The target is a PadR family transcriptional regulator from Alphaproteobacteria, and the sequence here may be just one domain of it. PadR proteins are bacterial regulators that bind DNA. The binder is a nanobody of 121 residues. Every structure and every binding outcome below is computed, not measured.

Target sequence: MARAPNTSPQAIKLFSAMVSGANQWRHGYDLMQASGLKSGTLYPLLIRLTESDLLESQWSETEGGRPRARQVYRLTKNGISFASSLLAEECVRDLFKPVASP

Starting nanobody: QVQLQESGGGLVQPGGSLRLSCAASGRTLSTYPTSWFRQAPGKEREFVAVAIWMVDKIFYADSVQGRFTVSRDDAKNTVYLQMNSLKPEDTAVYYCAIGNFYRGRLELDYWGQGTQVTVSS

Structure prediction before any mutation:
């Protein structure tokens, strides 16, 4: 039995950011903001998940004629299924706790 | 903005059935986790079910597993809770909620007003 790679708390935070609006391409900076991950954690994770076919990447068009394009990322179909299943499993336990509110 | 309205509650005998509806406006349900909770008098709100539509997975609390079924009608933007084999312990106000995943947590951002279900012999 392989412990499912890419199930770390950091991966879970990244998947949380990407599963909503999964069709949208996202810059790494936007993913740092949405996930709360720092660049030193985020970019190695993006590379690993892309190598695992859970993410796909492409170069974005440069903004305002800037000389450098930046990579954008989104979940693949496999990535959506993997991420959604992982989030469901990891986050369902929180629902058994009393909900403070409304 | 986003509004949820539950309906279909009522008084029913033990062993009976009810179907609750949760109609949504301001947001399409198809990609957002949708959940049901209930709150009995004097108790804290407790989880009943959650549907993760993107992977067609529905999770139920142990106390309702096998008796309750969640479904949806996308054309009506409505989620249903079919409750069969009802017991007095199912008596509660039932709430639906729509959530989103945020940094490893399921946040339930929008809640309905609730519909009363009473199961009495």

Residues are counted straight along each chain, so the nanobody numbers follow no antibody scheme.

The site on the target is mostly helical. One helix offers a greasy strip, with L87, A88, C91, V92 and L95 along it and F96 beside it. S84 and S85 extend that strip with small, polar residues, and E89 adds a negative charge. Nearby are S16 and V19 on another helix, and the stretch Q33 to G36, where the backbone can accept or offer hydrogen bonds. In the starting model, the nanobody meets this surface with CDR2, CDR3 and some framework residues. CDR1 stays largely out of it.

Each round changes one or two residues of the current best design, called the parent.

Q: How does the double mutation Y32V and N100T affect expected binding, relative to the parent?

A: Binding is likely improved, so both mutations carry forward. Y32 in CDR1 has no lasting target contact, and neither does V32. N100 in CDR3 only grazes the target's S20, and T100 loses even that. The modelled gains are elsewhere: Q39 hydrogen-bonds to the target's S101, M54 reaches S84 and V55 reaches S85, while L108 lets go of L95. The contacts don't show which mutation helps.

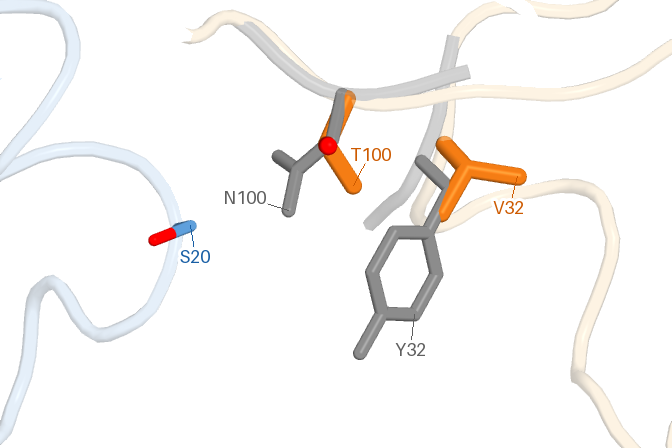
Y32V and N100T with the target's S20; old side chains are gray, new ones orange and target residues blue. Only one of the repeated predictions is pictured each time, with dashes for its possible hydrogen bonds; the discussion ignores those that don't recur across predictions.

Q: Is the G104A and R105N variant worse at binding than the parent?

A: Yes, much worse by prediction, and the parent stays. Both residues are in CDR3. In the parent, the backbone of G104 hydrogen-bonds to the target's S16, and R105 lightly brushes C91. The variant gives no reliable model of the complex, so its contacts can't be read. Glycine has no side chain, so even alanine's small one may crowd this spot, but the round can't separate that from the loss of R105's charge.

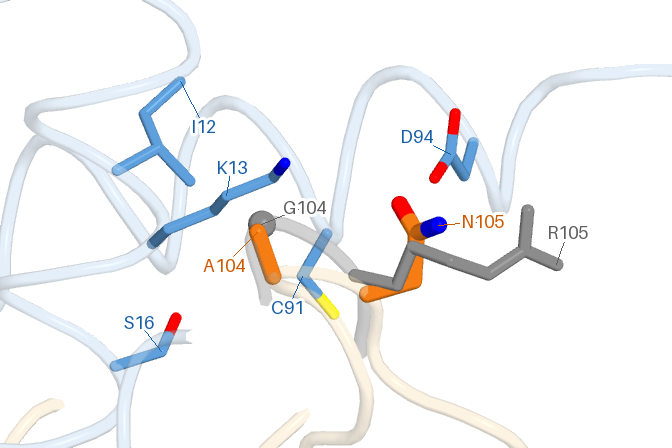
G104A and R105N, with I12, K13, S16, C91 and D94 of the target.

Q: If I52W and L106V were made together, would binding to the target suffer?

A: Yes, the prediction is a large loss, and neither mutation is kept. I52 in CDR2 rests on the target's A88, and L106 in CDR3 rests on L95. The double mutant has no trustworthy modelled pose. Tryptophan is far bulkier than isoleucine and may not fit over the helix, while valine is smaller than leucine and may cover less. Either change, or both, could be to blame.

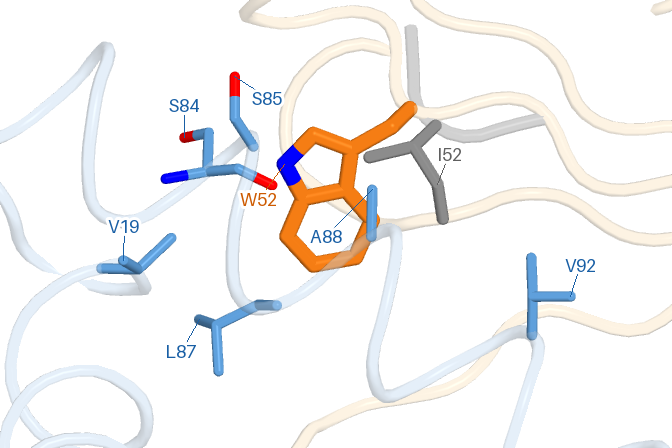
I52W, with V19, S84, S85, L87, A88 and V92 of the target.

Q: Is the V55A variant a stronger binder than the parent?

A: Yes, it is predicted to be stronger, and A55 joins the parent. V55 in CDR2 touches the target's S84 and S85. A55 keeps only S84, and the neighbouring M54 loses its own contact with S84. The variant therefore improves with fewer contacts, not more. A plausible reading is that a small side chain suits these small, polar serines better than a bulkier greasy one.

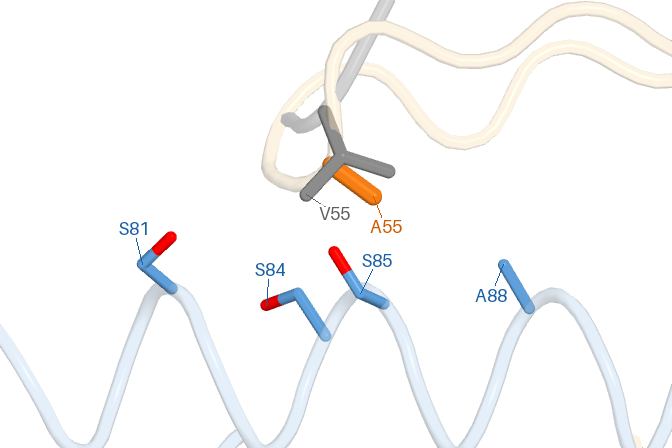
V55A, with S81, S84, S85 and A88 of the target.

Q: Stronger binder, weaker binder or no change: where does M54I belong?

A: No change is expected, so the parent keeps M54. This CDR2 methionine makes light contact with the target's V19, I80 and S84. Isoleucine sits more firmly on V19 and S84 but gives up I80. Both side chains are greasy and similar in size, which probably explains why the swap is close to neutral.

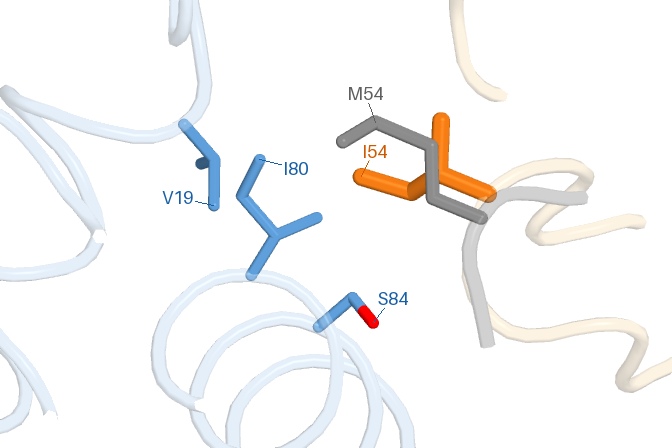
M54I, with V19, I80 and S84 of the target.

Q: I need a binder at least as good as the parent. Does F59V clear that bar?

A: No, it is predicted to fall short, and F59 stays. This CDR2 phenylalanine lies across the target's A88 and V92. Valine still reaches V92 but loses A88. The likely reason is size: valine is smaller, lacks the aromatic ring and covers less of the greasy helix.

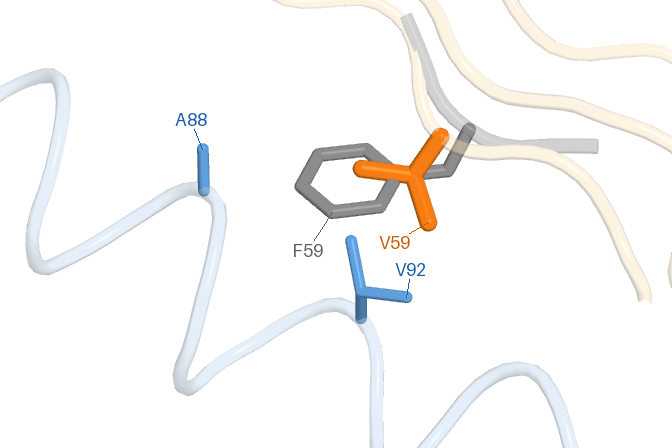
F59V, with A88 and V92 of the target.

Q: What is the expected effect of T100R and L108F together, compared with the parent?

A: Binding is likely improved, and both mutations carry forward. Both positions are in CDR3. T100 only skims the target's S20, and R100 has no lasting contact at all. L108 has a faint touch on L95, which F108 turns into a proper contact. The larger aromatic side chain probably covers L95 better, though the two mutations were never separated, so R100 can't be ruled out as a contributor.

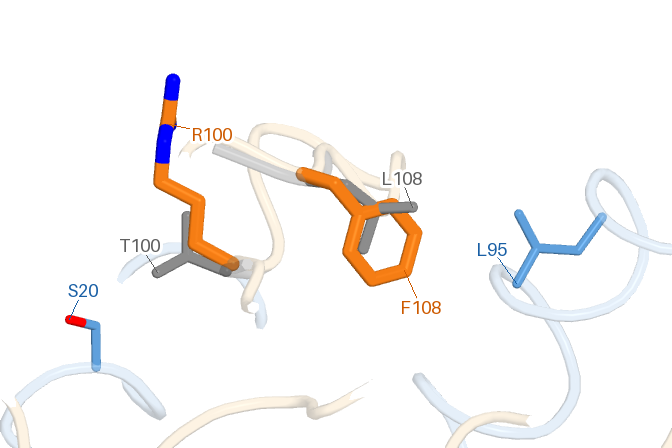
T100R and L108F, with S20 and L95 of the target.

Q: Is the A55I and F59Y variant worse at binding than the parent?

A: Yes, it is predicted to be worse, so the parent keeps A55 and F59. Directly, little changes in CDR2: I55 still meets the target's S84, and Y59 still covers A88 and V92. The visible loss is next door, where K57 no longer forms its salt bridge with the target's E89. Losing that pairing of opposite charges may explain the drop, but the model doesn't say which mutation causes it.

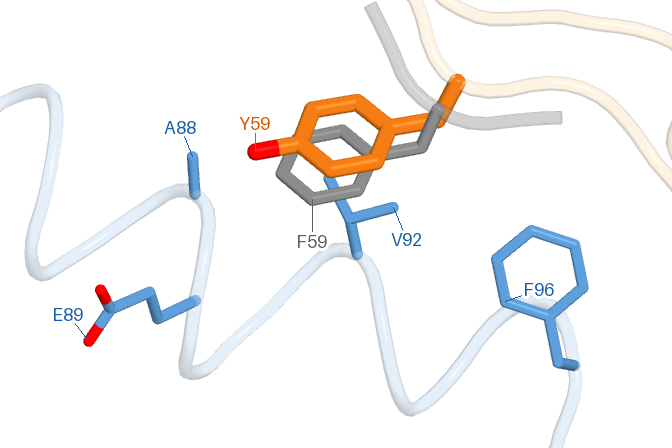
F59Y, with A88, E89, V92 and F96 of the target.

Q: If R103Y were made, would binding suffer?

A: Yes, binding is expected to suffer badly, and R103 stays. In the parent, the side chain of this CDR3 arginine hydrogen-bonds to the target's backbone at Q33 and A34 and lies against S35 and G36. Tyrosine keeps the contacts with S35 and G36 but makes neither hydrogen bond. Losing those bonds is the likeliest reason for the fall.

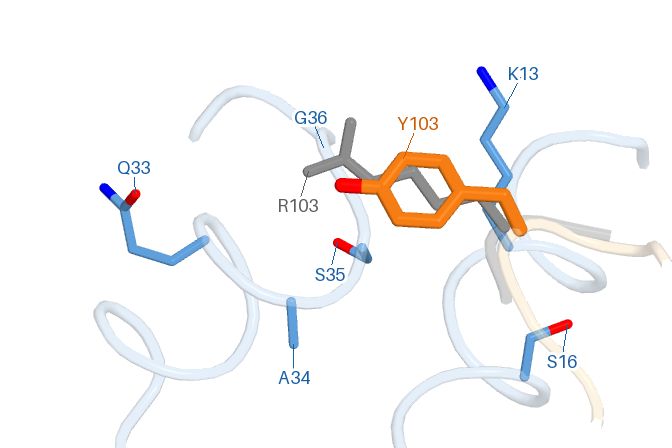
R103Y, with K13, S16, Q33, A34, S35 and G36 of the target.

Q: Is the F59Y and F101S variant a stronger binder than the parent?

A: No, it is predicted to be far weaker, and the parent is unchanged. F59 covers the target's A88 and V92 from CDR2, while F101 in CDR3 is set among S16, L87 and C91. With both changed, the model no longer places the nanobody reliably. Serine is small and polar, so it can't replace phenylalanine's greasy bulk, which is a likely part of the problem. This pair can't show how much Y59 adds.

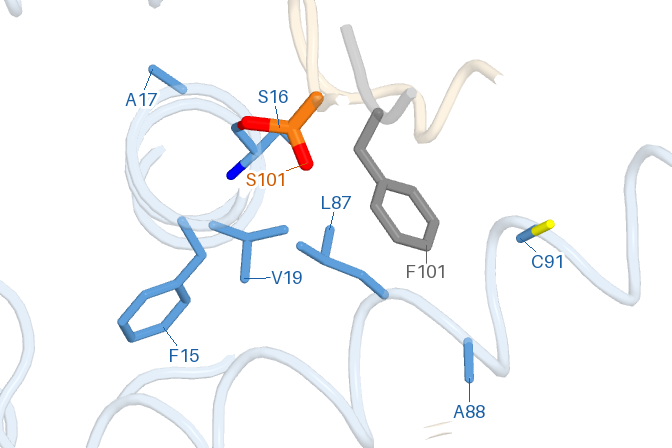
F101S, with F15, S16, A17, V19, L87, A88 and C91 of the target.

Q: Into which bin does I52F with F101W go: stronger, weaker or no change?

A: Weaker, and by a wide margin in the prediction, so neither is adopted. W101 keeps the target contacts of F101, namely S16, L87 and C91, and adds V19. F52 holds A88 but trades V92 for C91. Around them, V50 loses V92, and R103 loses its side-chain hydrogen bond to the backbone of A34, though its own backbone now bonds to S16. The extra bulk may be pushing good neighbours out of place, and the two mutations share the blame.

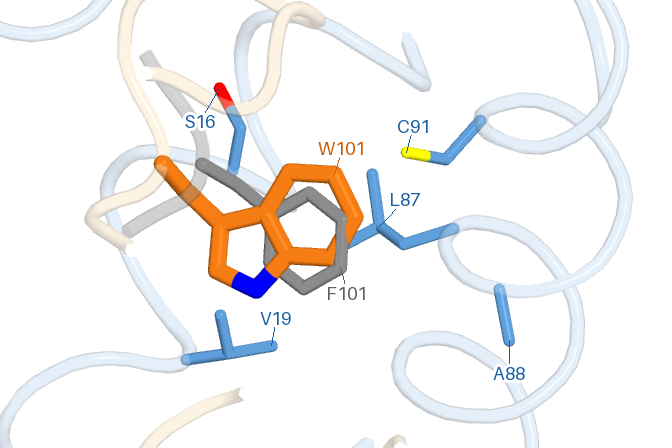
F101W, with S16, V19, L87, A88 and C91 of the target.

Q: Does F101I, made alone, give a binder at least as good as the parent?

A: No, it falls far short by prediction, and F101 remains. Isoleucine keeps only C91 of the three target residues that phenylalanine touches, losing S16 and L87. M54 picks up S84 and L87, but F108 loses L95. Isoleucine is greasy too, so grease alone seems not to be enough here; the larger aromatic ring probably matters.

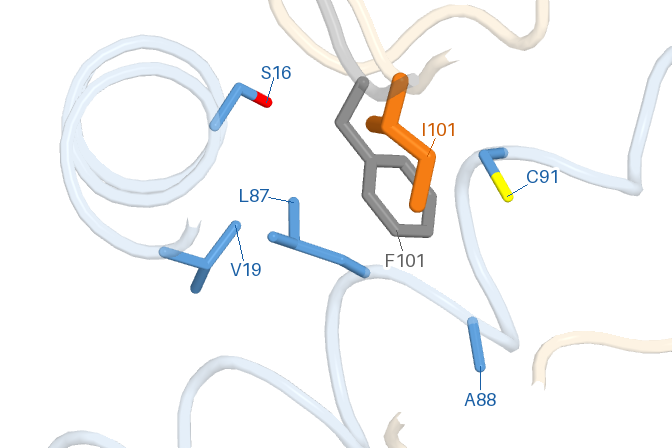
F101I, with S16, V19, L87, A88 and C91 of the target.

Q: What does G104I do to expected binding, relative to the parent?

A: Binding is likely impaired, and severely, so G104 stays. The backbone hydrogen bond from this CDR3 position to the target's S16 survives, and I104 even gains contact with I12. The surroundings pay for it: F101 leaves S16 for A88, I52 loses V92, and R103 loses its bond to the backbone of Q33, while A55 gains S85. A bulky side chain where there was none probably shifts the loop.

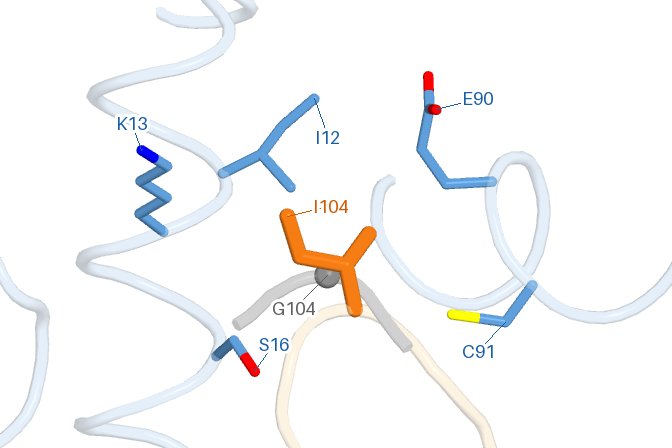
G104I, with I12, K13, S16, E90 and C91 of the target.

Q: Is the F59E and F101S variant worse at binding than the parent?

A: Yes, much worse by prediction, and both phenylalanines stay. The variant has no dependable modelled pose, so there are no new contacts to compare. F59 normally covers A88 and V92, where a negatively charged glutamate is a poor match for greasy neighbours. Serine at 101 is again small and polar among S16, L87 and C91. Either change could plausibly do harm, and the round doesn't divide it.

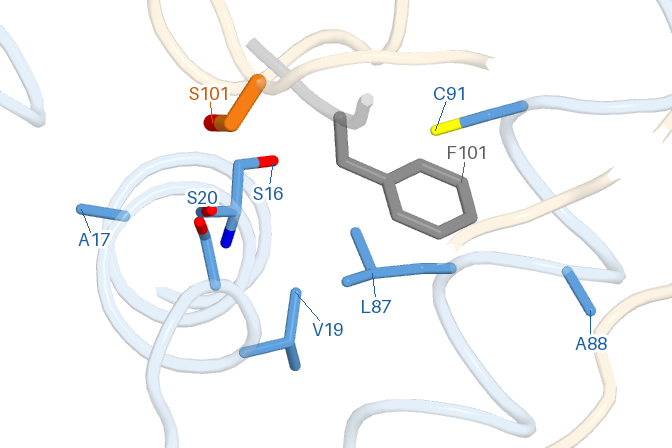
F101S laid onto the earlier design's pose, with S16, A17, V19, S20, L87, A88 and C91 of the target.

Q: If V32Y and A55V were made, returning both positions to their starting residues, would binding suffer?

A: Yes, it is expected to suffer, and the parent keeps V32 and A55. Position 32 in CDR1 has no lasting target contact with either residue, and V55 still meets S84 just as A55 does. The contacts therefore don't explain the loss. A larger greasy side chain facing the serines may be part of it, but the effect of Y32 can't be separated.

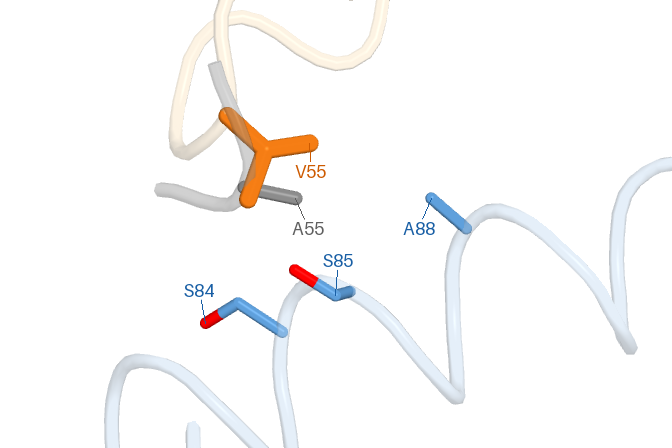
A55V, with S84, S85 and A88 of the target.

Q: Is the M54Q and R103W variant a stronger binder than the parent?

A: No, it is predicted to be far weaker, and neither mutation is kept. W103 still hydrogen-bonds to the backbone of A34 and touches S35 and G36, but it loses the bond at Q33. Q54 rests on I80, while M54's light touches on V19, A22 and S84 disappear. A55 gains S85. Tryptophan can't supply arginine's charge or its full hydrogen bonding, which may account for much of the loss, though Q54 may add to it.

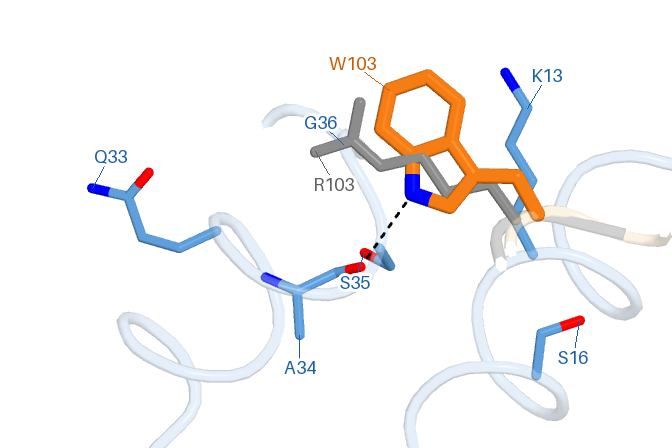
R103W, with K13, S16, Q33, A34, S35 and G36 of the target.

Q: Stronger, weaker or no change: which fits V50E with K57H?

A: Weaker, with a large predicted loss, so V50 and K57 stay. Both are in CDR2. V50 sits on the target's V92 and L95, while K57 hydrogen-bonds to S85 and forms a salt bridge with E89. The variant's pose can't be modelled with confidence. Glutamate puts a negative charge against greasy residues, and histidine is a weaker partner for E89 because it is mostly uncharged at neutral pH. Both are reasonable suspects.

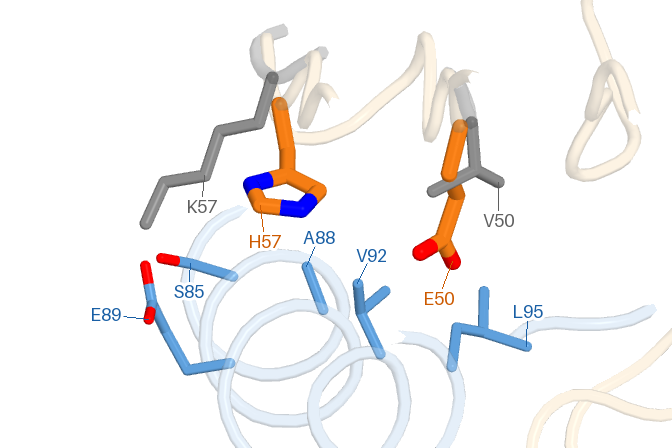
V50E and K57H laid onto the earlier design's pose, with S85, A88, E89, V92 and L95 of the target.

Q: Does L106V, made alone, match the parent?

A: No, it is predicted to fall far short, and L106 stays. The contacts give little warning: this CDR3 residue touches the target's C91 before and after, and M54 even gains V19. Valine is slightly smaller than leucine, so it may fill the space less well, but the listed contacts don't account for so large a drop.

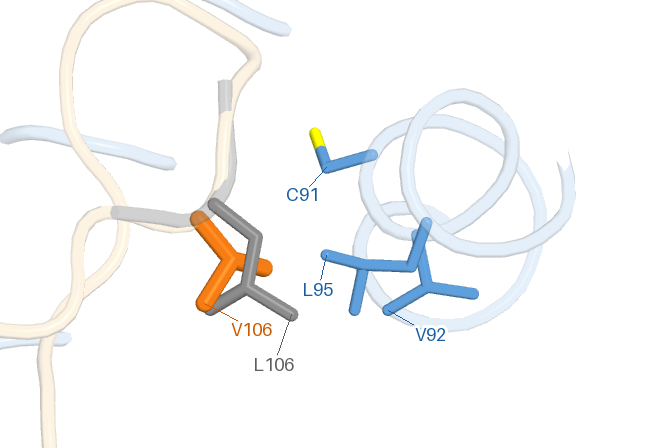
L106V, with C91, V92 and L95 of the target.

The best design overall therefore carries Y32V, V55A, N100R (reached by way of threonine) and L108F. It is predicted to bind far more strongly than the starting nanobody.

Final nanobody: QVQLQESGGGLVQPGGSLRLSCAASGRTLSTVPTSWFRQAPGKEREFVAVAIWMADKIFYADSVQGRFTVSRDDAKNTVYLQMNSLKPEDTAVYYCAIGRFYRGRLEFDYWGQGTQVTVSS

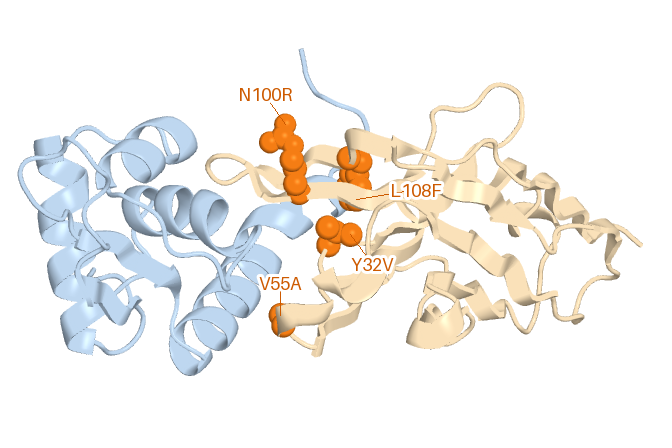
The whole final complex, with the target in pale blue, the binder in pale orange and the side chains that differ from the start as orange spheres.

What does this target want from a binder? The predictions favor a greasy, well-fitted CDR2 and CDR3 laid along the helix from S84 to F96, anchored by a few polar contacts at its edges.

Position 101 is the clearest case for an aromatic of the right size. Phenylalanine is favored, isoleucine alone is far worse, and serine and tryptophan fail in pairs. Position 59 also favors phenylalanine: valine alone is worse, while tyrosine and glutamate appear only in losing pairs. Position 106 wants leucine, even over valine. Position 108 seems to like phenylalanine against L95, though that gain came with a second mutation.

Position 103 wants arginine, whose side chain bonds to the backbone at Q33 and A34. Position 104 wants glycine; isoleucine alone is far worse, and alanine fails in a pair. Position 55, facing the serines, favors a small alanine, while position 54 accepts methionine or isoleucine about equally.

Some lessons are less certain. V50, I52 and K57 look well suited to their neighbours, but they were only changed in pairs. The gains that came with the mutations at 32 and 100 have no clear explanation in direct contacts. On these predictions, the things to avoid are bulk at 104, lost bulk at 59, 101 or 106, and any replacement for R103 that gives up its hydrogen bonds. Charge against the greasy strip is a likely hazard too, though it was only seen in pairs.